The target is heat shock protein C from Advenella incenata. Its binding site combines strands with neighboring loops, offering both aromatic surface and charged side chains.

Target sequence: MNSWRPFCLAEQTYELTHLDKYVHTYVQPAKGDNPERKYVVEISFSLHCFTRGPESGESTKTPYAYSDAKETRIFDTRRYELSKSLKTIVEQLPMSACFHTNHSTYFSIKHINEQGVVEDYEIYFSVSKPAGRDSKLQIFVITAYPRDREYTNKPAGRRNKKINFFVILNNVLQGKATRPAP

Starting minibinder, 72 residues in three helices: MVTKKEFEEAKKELLKIFKDLEEEYGDNPLHARKVDAAKKRYMKKYLSRGWTKAEVTKLIKEAVTEHIQALH

In silico complex, binder last:
């Protein structure tokens, strides 16, 4: 989605321009004999970054309905407020621990809320390069949602291996598969 | 040219495969390898049915995206 129209409810307007598609340049510093490298990346955000699925029995014919070309979901104020941090978080990926998923070129990070560490903000993104000699790298934020640390009583979840963000970008540029080691 | 109906039906099949792998393998270190194998077999299947590589690649990307969205 190139741009997100505001969500309007009664007299309130919730601007979503912070989730509009944009271009960012990541700079990998020079190290040893390796020169500085720049990666020009187009960044976009899914509807799932600020909406939730309808709950059982919930109608999508509600004033809270919000649609893109593919689906209708429910505008979620909590996800919306958290989404105001997404641009900064994505730009800081070089300094973050990125984790593999079970799917090549799909990754996650966990952003820890500094407000008493009550919940984490889990973010999933894909990295790709469209066909074409001059195409830009693309990062698509697939979903982003709060995970309440105190709410989950599940056993320790799966641990995926870490991967450096610049390794991800370089592998995608070279058409090299990026997958977790056995 | 693949129809929207054919595309959506094929995507549902792949989504079920991803769900079954999630349930069977979970945190098993072989999970990612099983996902890769499933994708390769699925690619071969639909290419043999006359789908273009671009169409099958789009299907797989959409299925992975939707699978991850459904997990979270």
């Amino acid at each position: 989605m190139n741009s997100w129209r505001p969500f309007c409810l009664a007299e309130q307007t919730y601007e979503l321009t912070h989730l509009d598609k944009y271009v960012h340049t990541y700079v990998q510093p020079a190290k040893g004999d390796n020169p500085e490298r720049k990666y020009v990346v187009e960044i976009s955000f899914s509807l799932h970054c600020f909406t939730r699925g309808p709950e059982s029995g919930e109608s999508t014919k509600t004033p809270y309905a919000y649609s893109d070309a593919k689906e209708t979901r429910i505008f979620d104020t909590r996800r919306y407020e958290l989404s105001k941090s997404l641009k900064t978080i994505v730009e800081q990926l070089p300094m973050s621990a990125c984790f593999h998923t079970n799917h090549s070129t799909y990754f996650s990070i966990k952003h820890i809320n500094e407000q008493g560490v009550v919940e984490d903000y889990e973010i999933y993104f894909s990295v790709s390069k469209p066909a074409g000699r001059d195409s830009k790298l693309q990062i698509f934020v697939i979903t982003a949602y709060p995970r309440d640390r105190e709410y989950t009583n599940k056993p320790a979840g799966r641990r995926n291996k870490k991967i450096n963000f610049f390794v991800i970008l370089n592998n995608v540029l070279q058409g090299k598969a990026t997958r977790p080691a056995p | 040219m693949v129809t929207k109906k054919e595309f959506e039906e094929a995507k549902k099949e792949l989504l079920k495969i991803f769900k079954d792998l999630e349930e069977e393998y979970g945190d098993n270190p072989l999970h990612a390898r099983k996902v890769d194998a499933a994708k390769k077999r699925y690619m071969k299947k639909y290419l043999s049915r006359g789908w273009t590589k671009a169409e099958v690649t789009k299907l797989i990307k959409e299925a992975v995206t939707e699978h991850i969205q459904a997990l979270h």

Initially, binder helices 1 and 2 meet the target loop bearing Asn102 and His103, while helix 3 lies across target Tyr106, Tyr124 and Ile142. All structures and outcomes here are model predictions, untested by experiment. Each step makes swaps in the reference, the best binder so far.

The first step, Phe18→His, Arg33→Lys and Glu66→His, is disfavored by the calculation. Residue 18 still rests on target His103, but residue 66 gives up its salt bridge to target Lys70. Histidine cannot replace that negative charge, which may contribute.

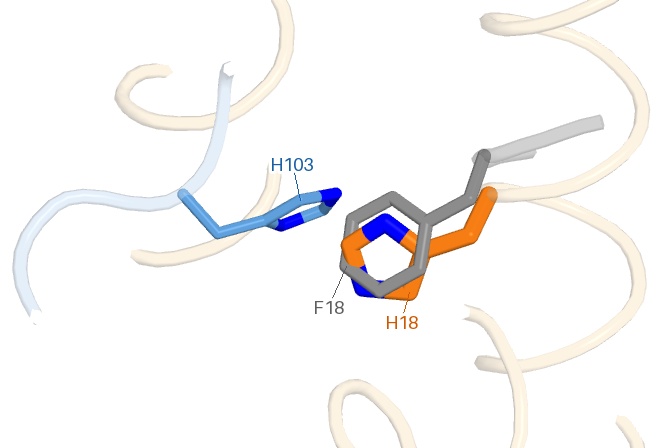
Phe18→His beside target His103, with the old side chain gray, the new one orange and target residues blue. Dashes in these pictures mark polar contacts in a single prediction; the text follows the consensus of the predictions, so the two can differ.

With Glu22→Met, Arg33→Glu and Tyr46→Leu, the design is far less likely to bind, by the model. The binder shifts on the target, although none of these positions has a firm contact before or after. Direct contacts do not explain the drop.

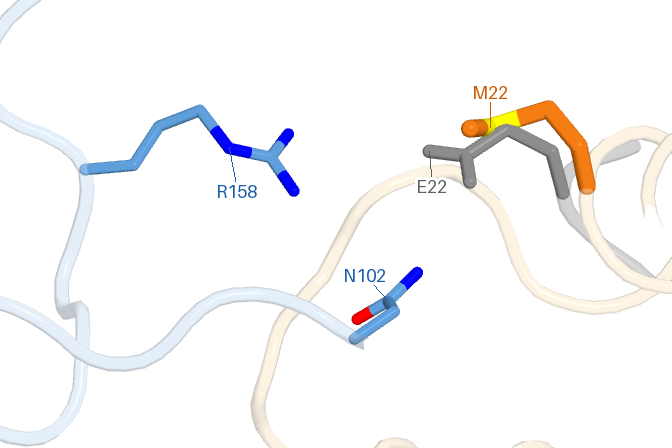
Glu22→Met, shown with target Asn102 and Arg158.

The calculation disfavors Lys39→Ile, Glu66→Asp and His72→Phe. Asp66 preserves the salt bridge to target Lys70, but the nonpolar replacements lose hydrogen bonds: residue 39 to target His103, and residue 72 to target Tyr124 and Tyr145. Phe72 packs against the target, but its ring has no nitrogen to pair with a tyrosine hydroxyl.

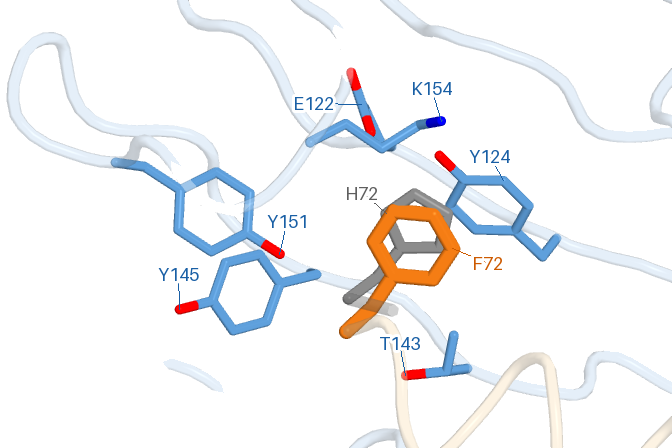
His72→Phe among target Tyr124, Thr143 and Tyr145.

Asp27→Ser, Arg33→Glu and Gln69→Glu together are strongly disfavored, and the model cannot place the binder reliably. Binder Gln69 normally hydrogen-bonds to target Ser46 and the Ile142 backbone. Trading its amide for a charged group that cannot donate hydrogen bonds may be costly, though Arg33→Glu, also present in the earlier large drop, is another suspect.

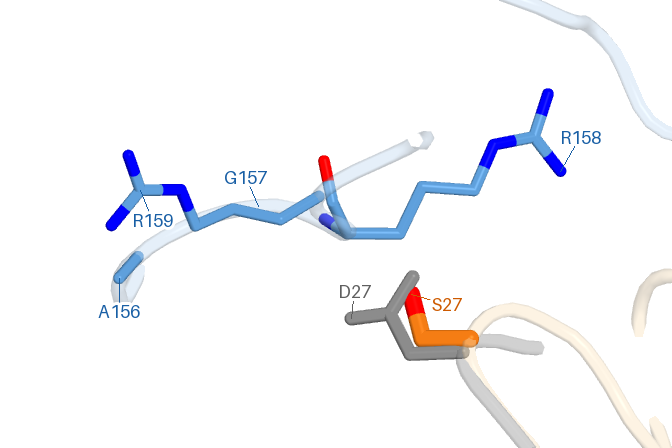
Asp27→Ser, overlaid on the reference pose near target Ala156 through Arg159.

Pairing Phe18→Leu with Ile68→Glu makes binding much less likely, by the model. Leu18 only grazes target His103. Glu68 hydrogen-bonds to that histidine but leaves target Tyr124, and it puts a charge against target Tyr106 and Ile142, where shedding water is probably expensive.

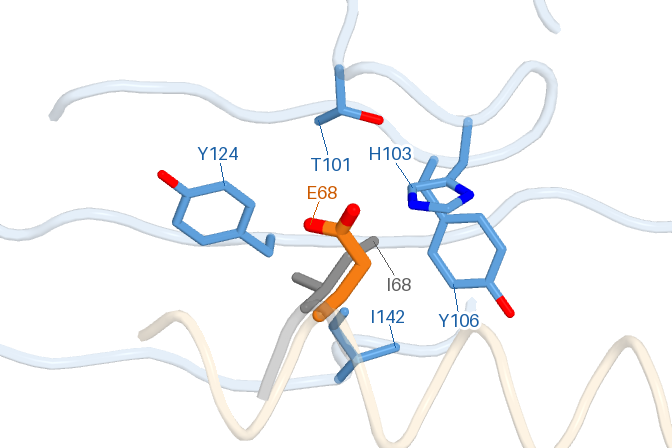
Ile68→Glu amid target His103, Tyr106, Tyr124 and Ile142.

Leu30→Glu, Lys39→Glu and Val64→Ala are favored by the calculation, and this design becomes the reference. Residue 30 stays off the interface, and residue 39 loses its hydrogen bond to target His103. The smaller Ala64 still touches target His103 and Tyr106, while binder Ile68 gains packing on the former and binder Thr65 a hydrogen bond to the latter. Helix 3 may sit more snugly, but no swap is tested alone.

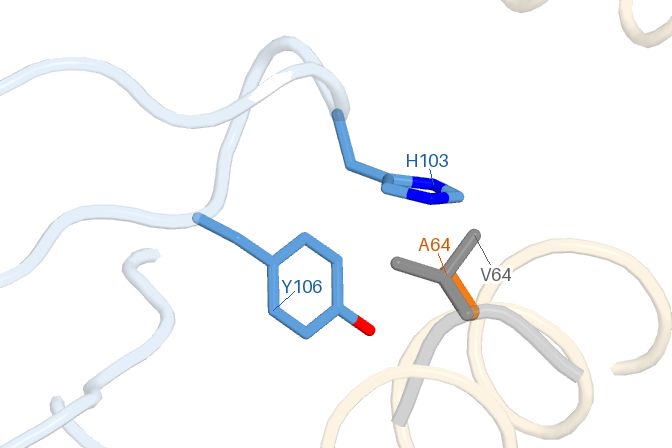
Val64→Ala against target His103 and Tyr106.

Next come Phe18→Tyr, Asp36→Thr, Lys61→Arg and Ile68→Phe, which the calculation heavily disfavors. Residues 18 and 61 keep their contacts, but Thr36 offers target Arg179 a hydrogen bond in place of a salt bridge. Phe68 reaches target Thr101 while leaving His103, Tyr106 and Ile142. Either loss could matter.

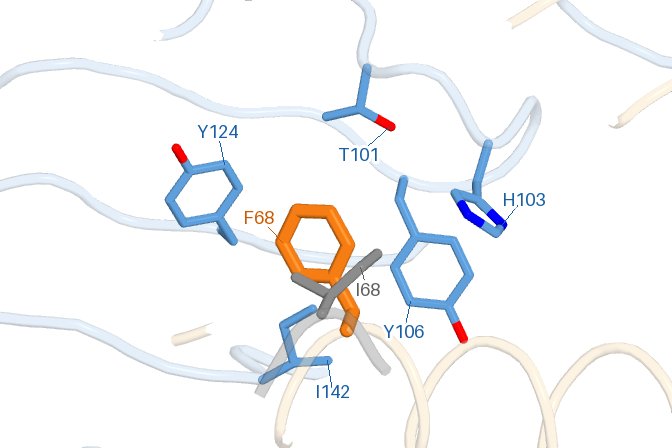
Ile68→Phe with target Thr101, His103, Tyr106, Tyr124 and Ile142.

Glu39→Met with Ala64→Gln leaves the design about as likely to bind, by the model, so the reference stands. Met39 gives up only a marginal contact. Gln64 retains the packing on target His103 and Tyr106 and adds a hydrogen bond to the histidine, without net benefit for the pair.

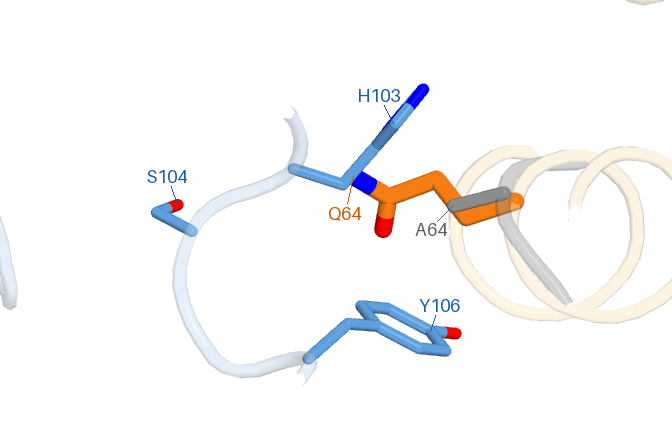
Ala64→Gln near target His103, Ser104 and Tyr106.

The combination of His31→Phe, Asp36→Ser and Ile68→Tyr is strongly disfavored. Residue 31 loses its hydrogen bond to target Asn102, and residue 36 its salt bridge to target Arg179, although binder Glu39 picks one up. Tyr68, like phenylalanine, moves toward target Thr101 and off Tyr106 and Ile142. Its new hydrogen bonds apparently cannot cover these losses.

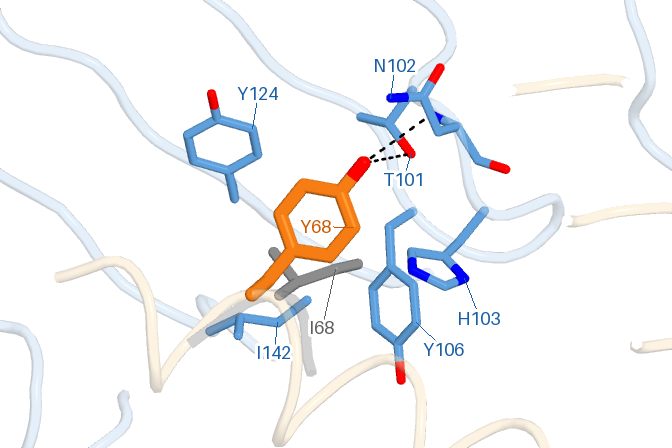
Ile68→Tyr with target Thr101, Asn102, Tyr106 and Ile142.

By the model, Asp27→Glu, Ala32→Leu, Lys40→Thr and Glu62→Tyr make binding less likely. Yet Glu27 gains a salt bridge to target Arg158, Leu32 reaches target Pro180, and Thr40 removes a positive charge near target Arg179. Residue 62 remains peripheral. These contacts leave the decline unexplained.

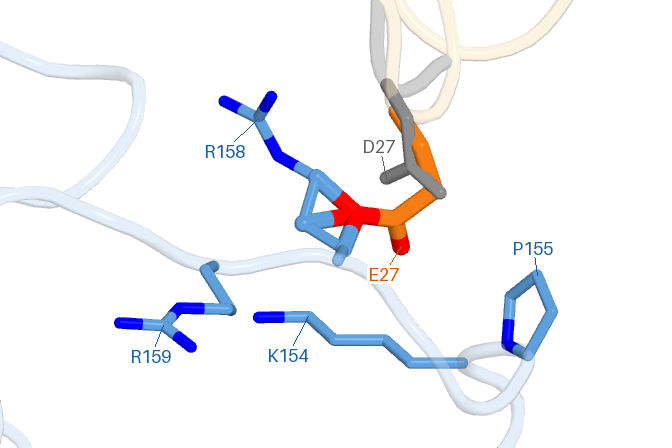
Asp27→Glu beside target Lys154, Pro155, Arg158 and Arg159.

A step with Val35→Ile, Lys40→Gln, Lys61→Phe and Thr65→Phe is sharply disfavored. Ile35 keeps the same partners and Gln40 just brushes target Arg179. The rings add packing on target Thr105, Tyr106, Ser126 and Phe140, but binder residues 65 and 72 lose hydrogen bonds to target Tyr106 and Tyr124, respectively. The bulk may disturb how helix 3 sits.

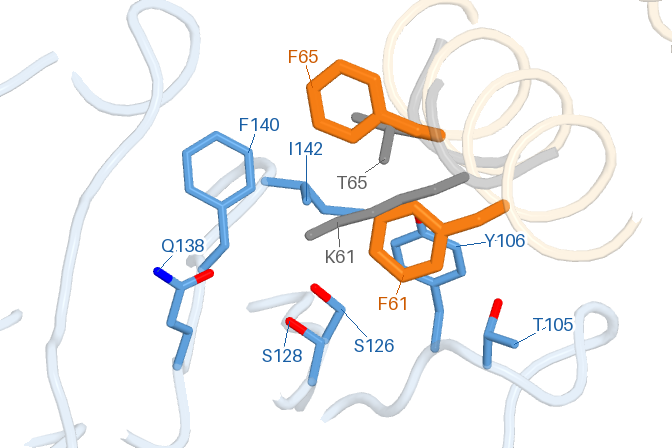
Thr65→Phe and Lys61→Phe with target Thr105, Tyr106, Ser126, Phe140 and Ile142.

Tyr42→Ile and Lys61→Ser make the design more likely to bind, by the model, and both are carried forward. Residue 42 has no lasting target contact in either form. Residue 61 exchanges a backbone hydrogen bond to target Tyr106 for packing on Thr105. The binder shifts, so that its Glu39 hydrogen-bonds to target Ser104 and its His72 backbone to target Arg73 and Arg79. This repositioning plausibly supplies the gain.

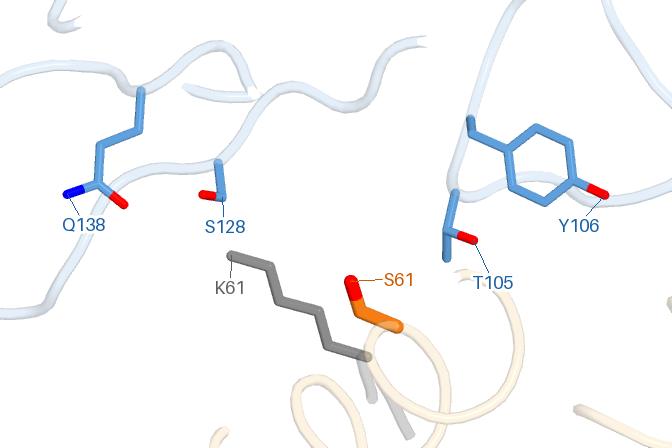
Lys61→Ser near target Thr105 and Tyr106.

The calculation strongly disfavors Glu30→Tyr, Ala32→Gly and Val35→Phe. Residue 30 still lacks a partner. Glycine, which tends to destabilize helices, nearly loses touch with target Asn102. Phe35 lies on target Asn102 and His103, while binder residues 64 and 68 come off target Tyr106, as though the ring wedges the surfaces apart.

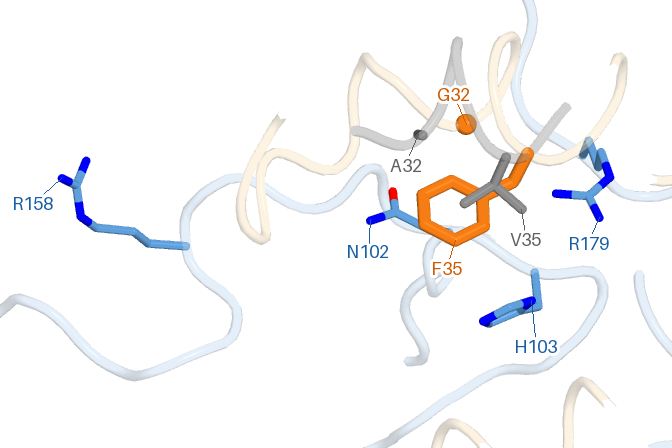
Val35→Phe and Ala32→Gly with target Asn102, His103 and Arg179.

Asn28→Gln, Lys53→Asn, Glu62→Asp and Ile68→Trp are favored, and all enter the reference. Of these positions, only 68 steadily touches the target. Tryptophan gives up target Ile142 but keeps Tyr106 and Tyr124 and extends to Pro155, Ala156 and Gly157. Its broad indole thus spans strands and loop in a way that phenylalanine and tyrosine do not in the earlier pose, making it the likeliest contributor.

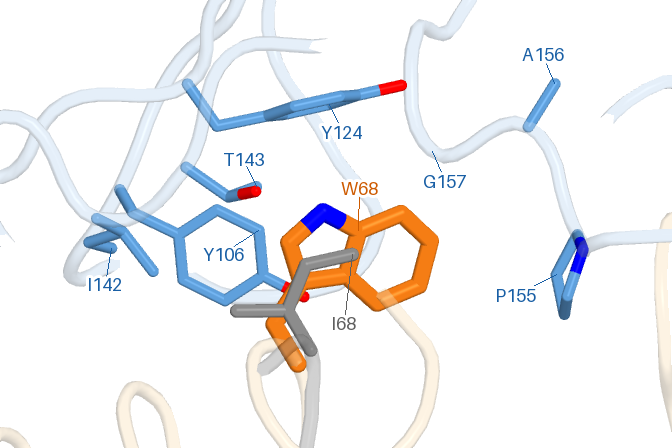
Ile68→Trp with target Tyr106, Tyr124, Ile142 and Pro155 through Gly157.

With Gln28→Asn, Val35→Thr and Trp68→Ile, binding is less likely, by the model. Thr35 keeps valine's partners, whereas Ile68 returns to target Ile142 and releases the Pro155 loop. This supports a role for tryptophan without isolating it.

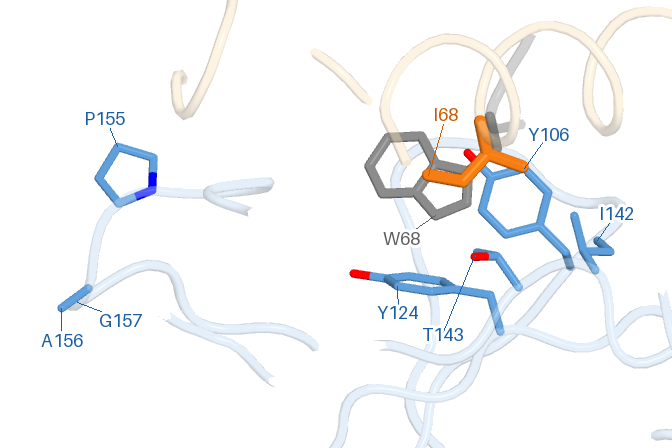
Trp68→Ile with target Tyr106, Tyr124, Ile142 and Pro155.

Phe18→His plus Glu39→Ala is heavily disfavored, and no dependable arrangement of the complex emerges. In the reference, Phe18 rests on target His103, while Glu39 hydrogen-bonds to target Ser104 and pairs with Arg179. Alanine can do neither job, and a more polar ring at 18 may add to the cost.

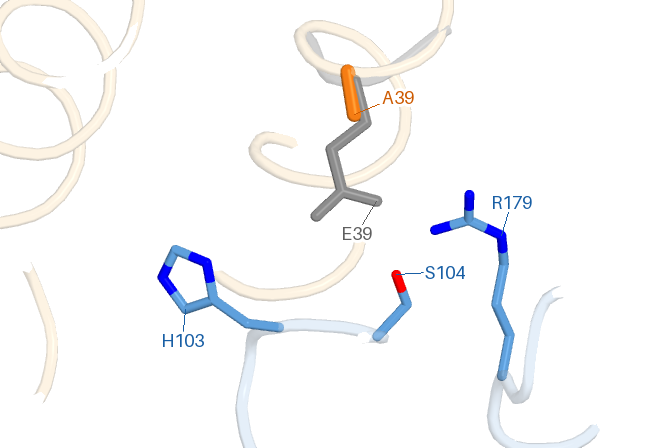
Glu39→Ala, overlaid on the reference pose beside target His103, Ser104 and Arg179.

Asp27→Arg, Gln28→Met, Asp36→Ile and Glu39→Asp leave the design far less likely to bind, by the model. Residues 27 and 28 remain unengaged. Ile36 touches target Arg179 without a salt bridge, and the shorter Asp39 keeps its own bridge but loses the hydrogen bond to target Ser104. The binder shifts, which suggests that these acids help position it.

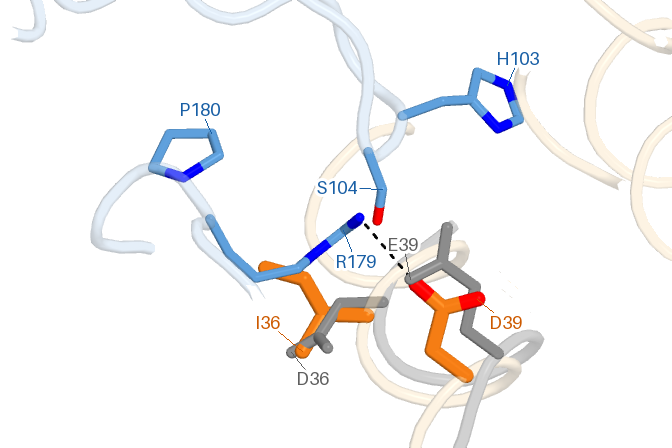
Glu39→Asp and Asp36→Ile near target Ser104 and Arg179.

Glu39→Met with Ala64→Ile is strongly disfavored by the calculation, leaving the binder's placement uncertain. Methionine is tolerated at 39 in an earlier step, but now it removes bonds to target Ser104 and Arg179. Branched isoleucine may also fit poorly against target His103 and Tyr106 in this pose, although the earlier glutamine argues against blaming size alone.

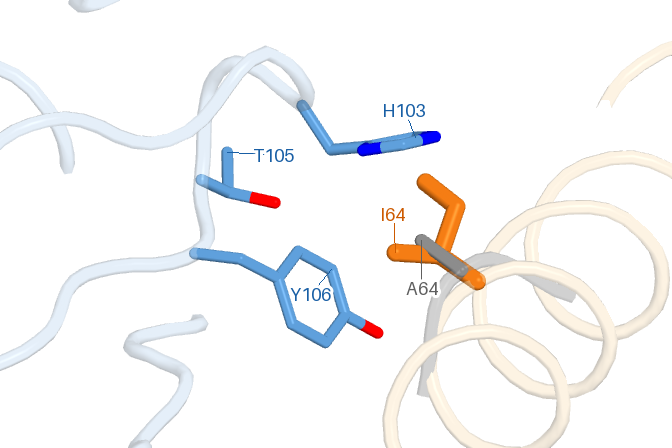
Ala64→Ile with target His103, Thr105 and Tyr106.

The best design carries Asn28→Gln, Leu30→Glu, Lys39→Glu, Tyr42→Ile, Lys53→Asn, Lys61→Ser, Glu62→Asp, Val64→Ala and Ile68→Trp. By the model, it is far more likely to bind than the start.

Final sequence: MVTKKEFEEAKKELLKIFKDLEEEYGDQPEHARKVDAAEKRIMKKYLSRGWTNAEVTKLISDAATEHWQALH

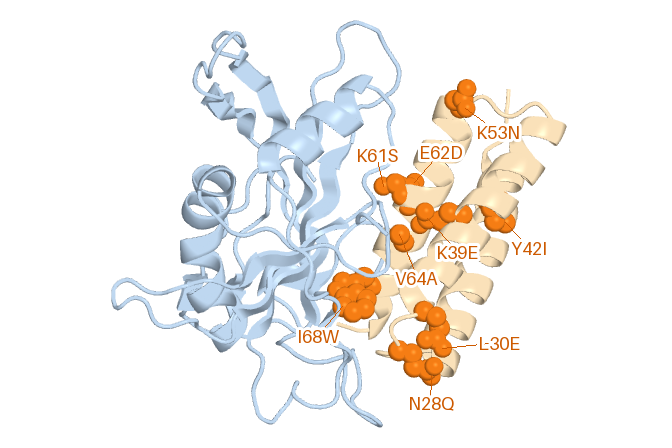
The final complex, with the target pale blue, the binder pale orange and side chains that differ from the start as orange spheres.

For this target, the predictions favor a helix 3 with tryptophan at 68, spanning target Tyr106, Tyr124 and the Pro155 loop, alongside compact Ser61, Ala64 and Thr65. They retain polar partners nearby: binder Gln69 and His72 for hydrogen bonds, and an acid at 66 facing target Lys70. Binder Phe18, His31, Ala32 and Val35 cradle target Asn102 and His103, while binder Asp36 and Glu39 pair with target Arg179, the glutamate also reaching target Ser104.

The predictions disfavor designs that put a charge at binder position 68, crowd positions 35, 61 and 65 with rings, or strip the acids engaging target Arg179. Because every step combines swaps, each of these preferences remains an inference.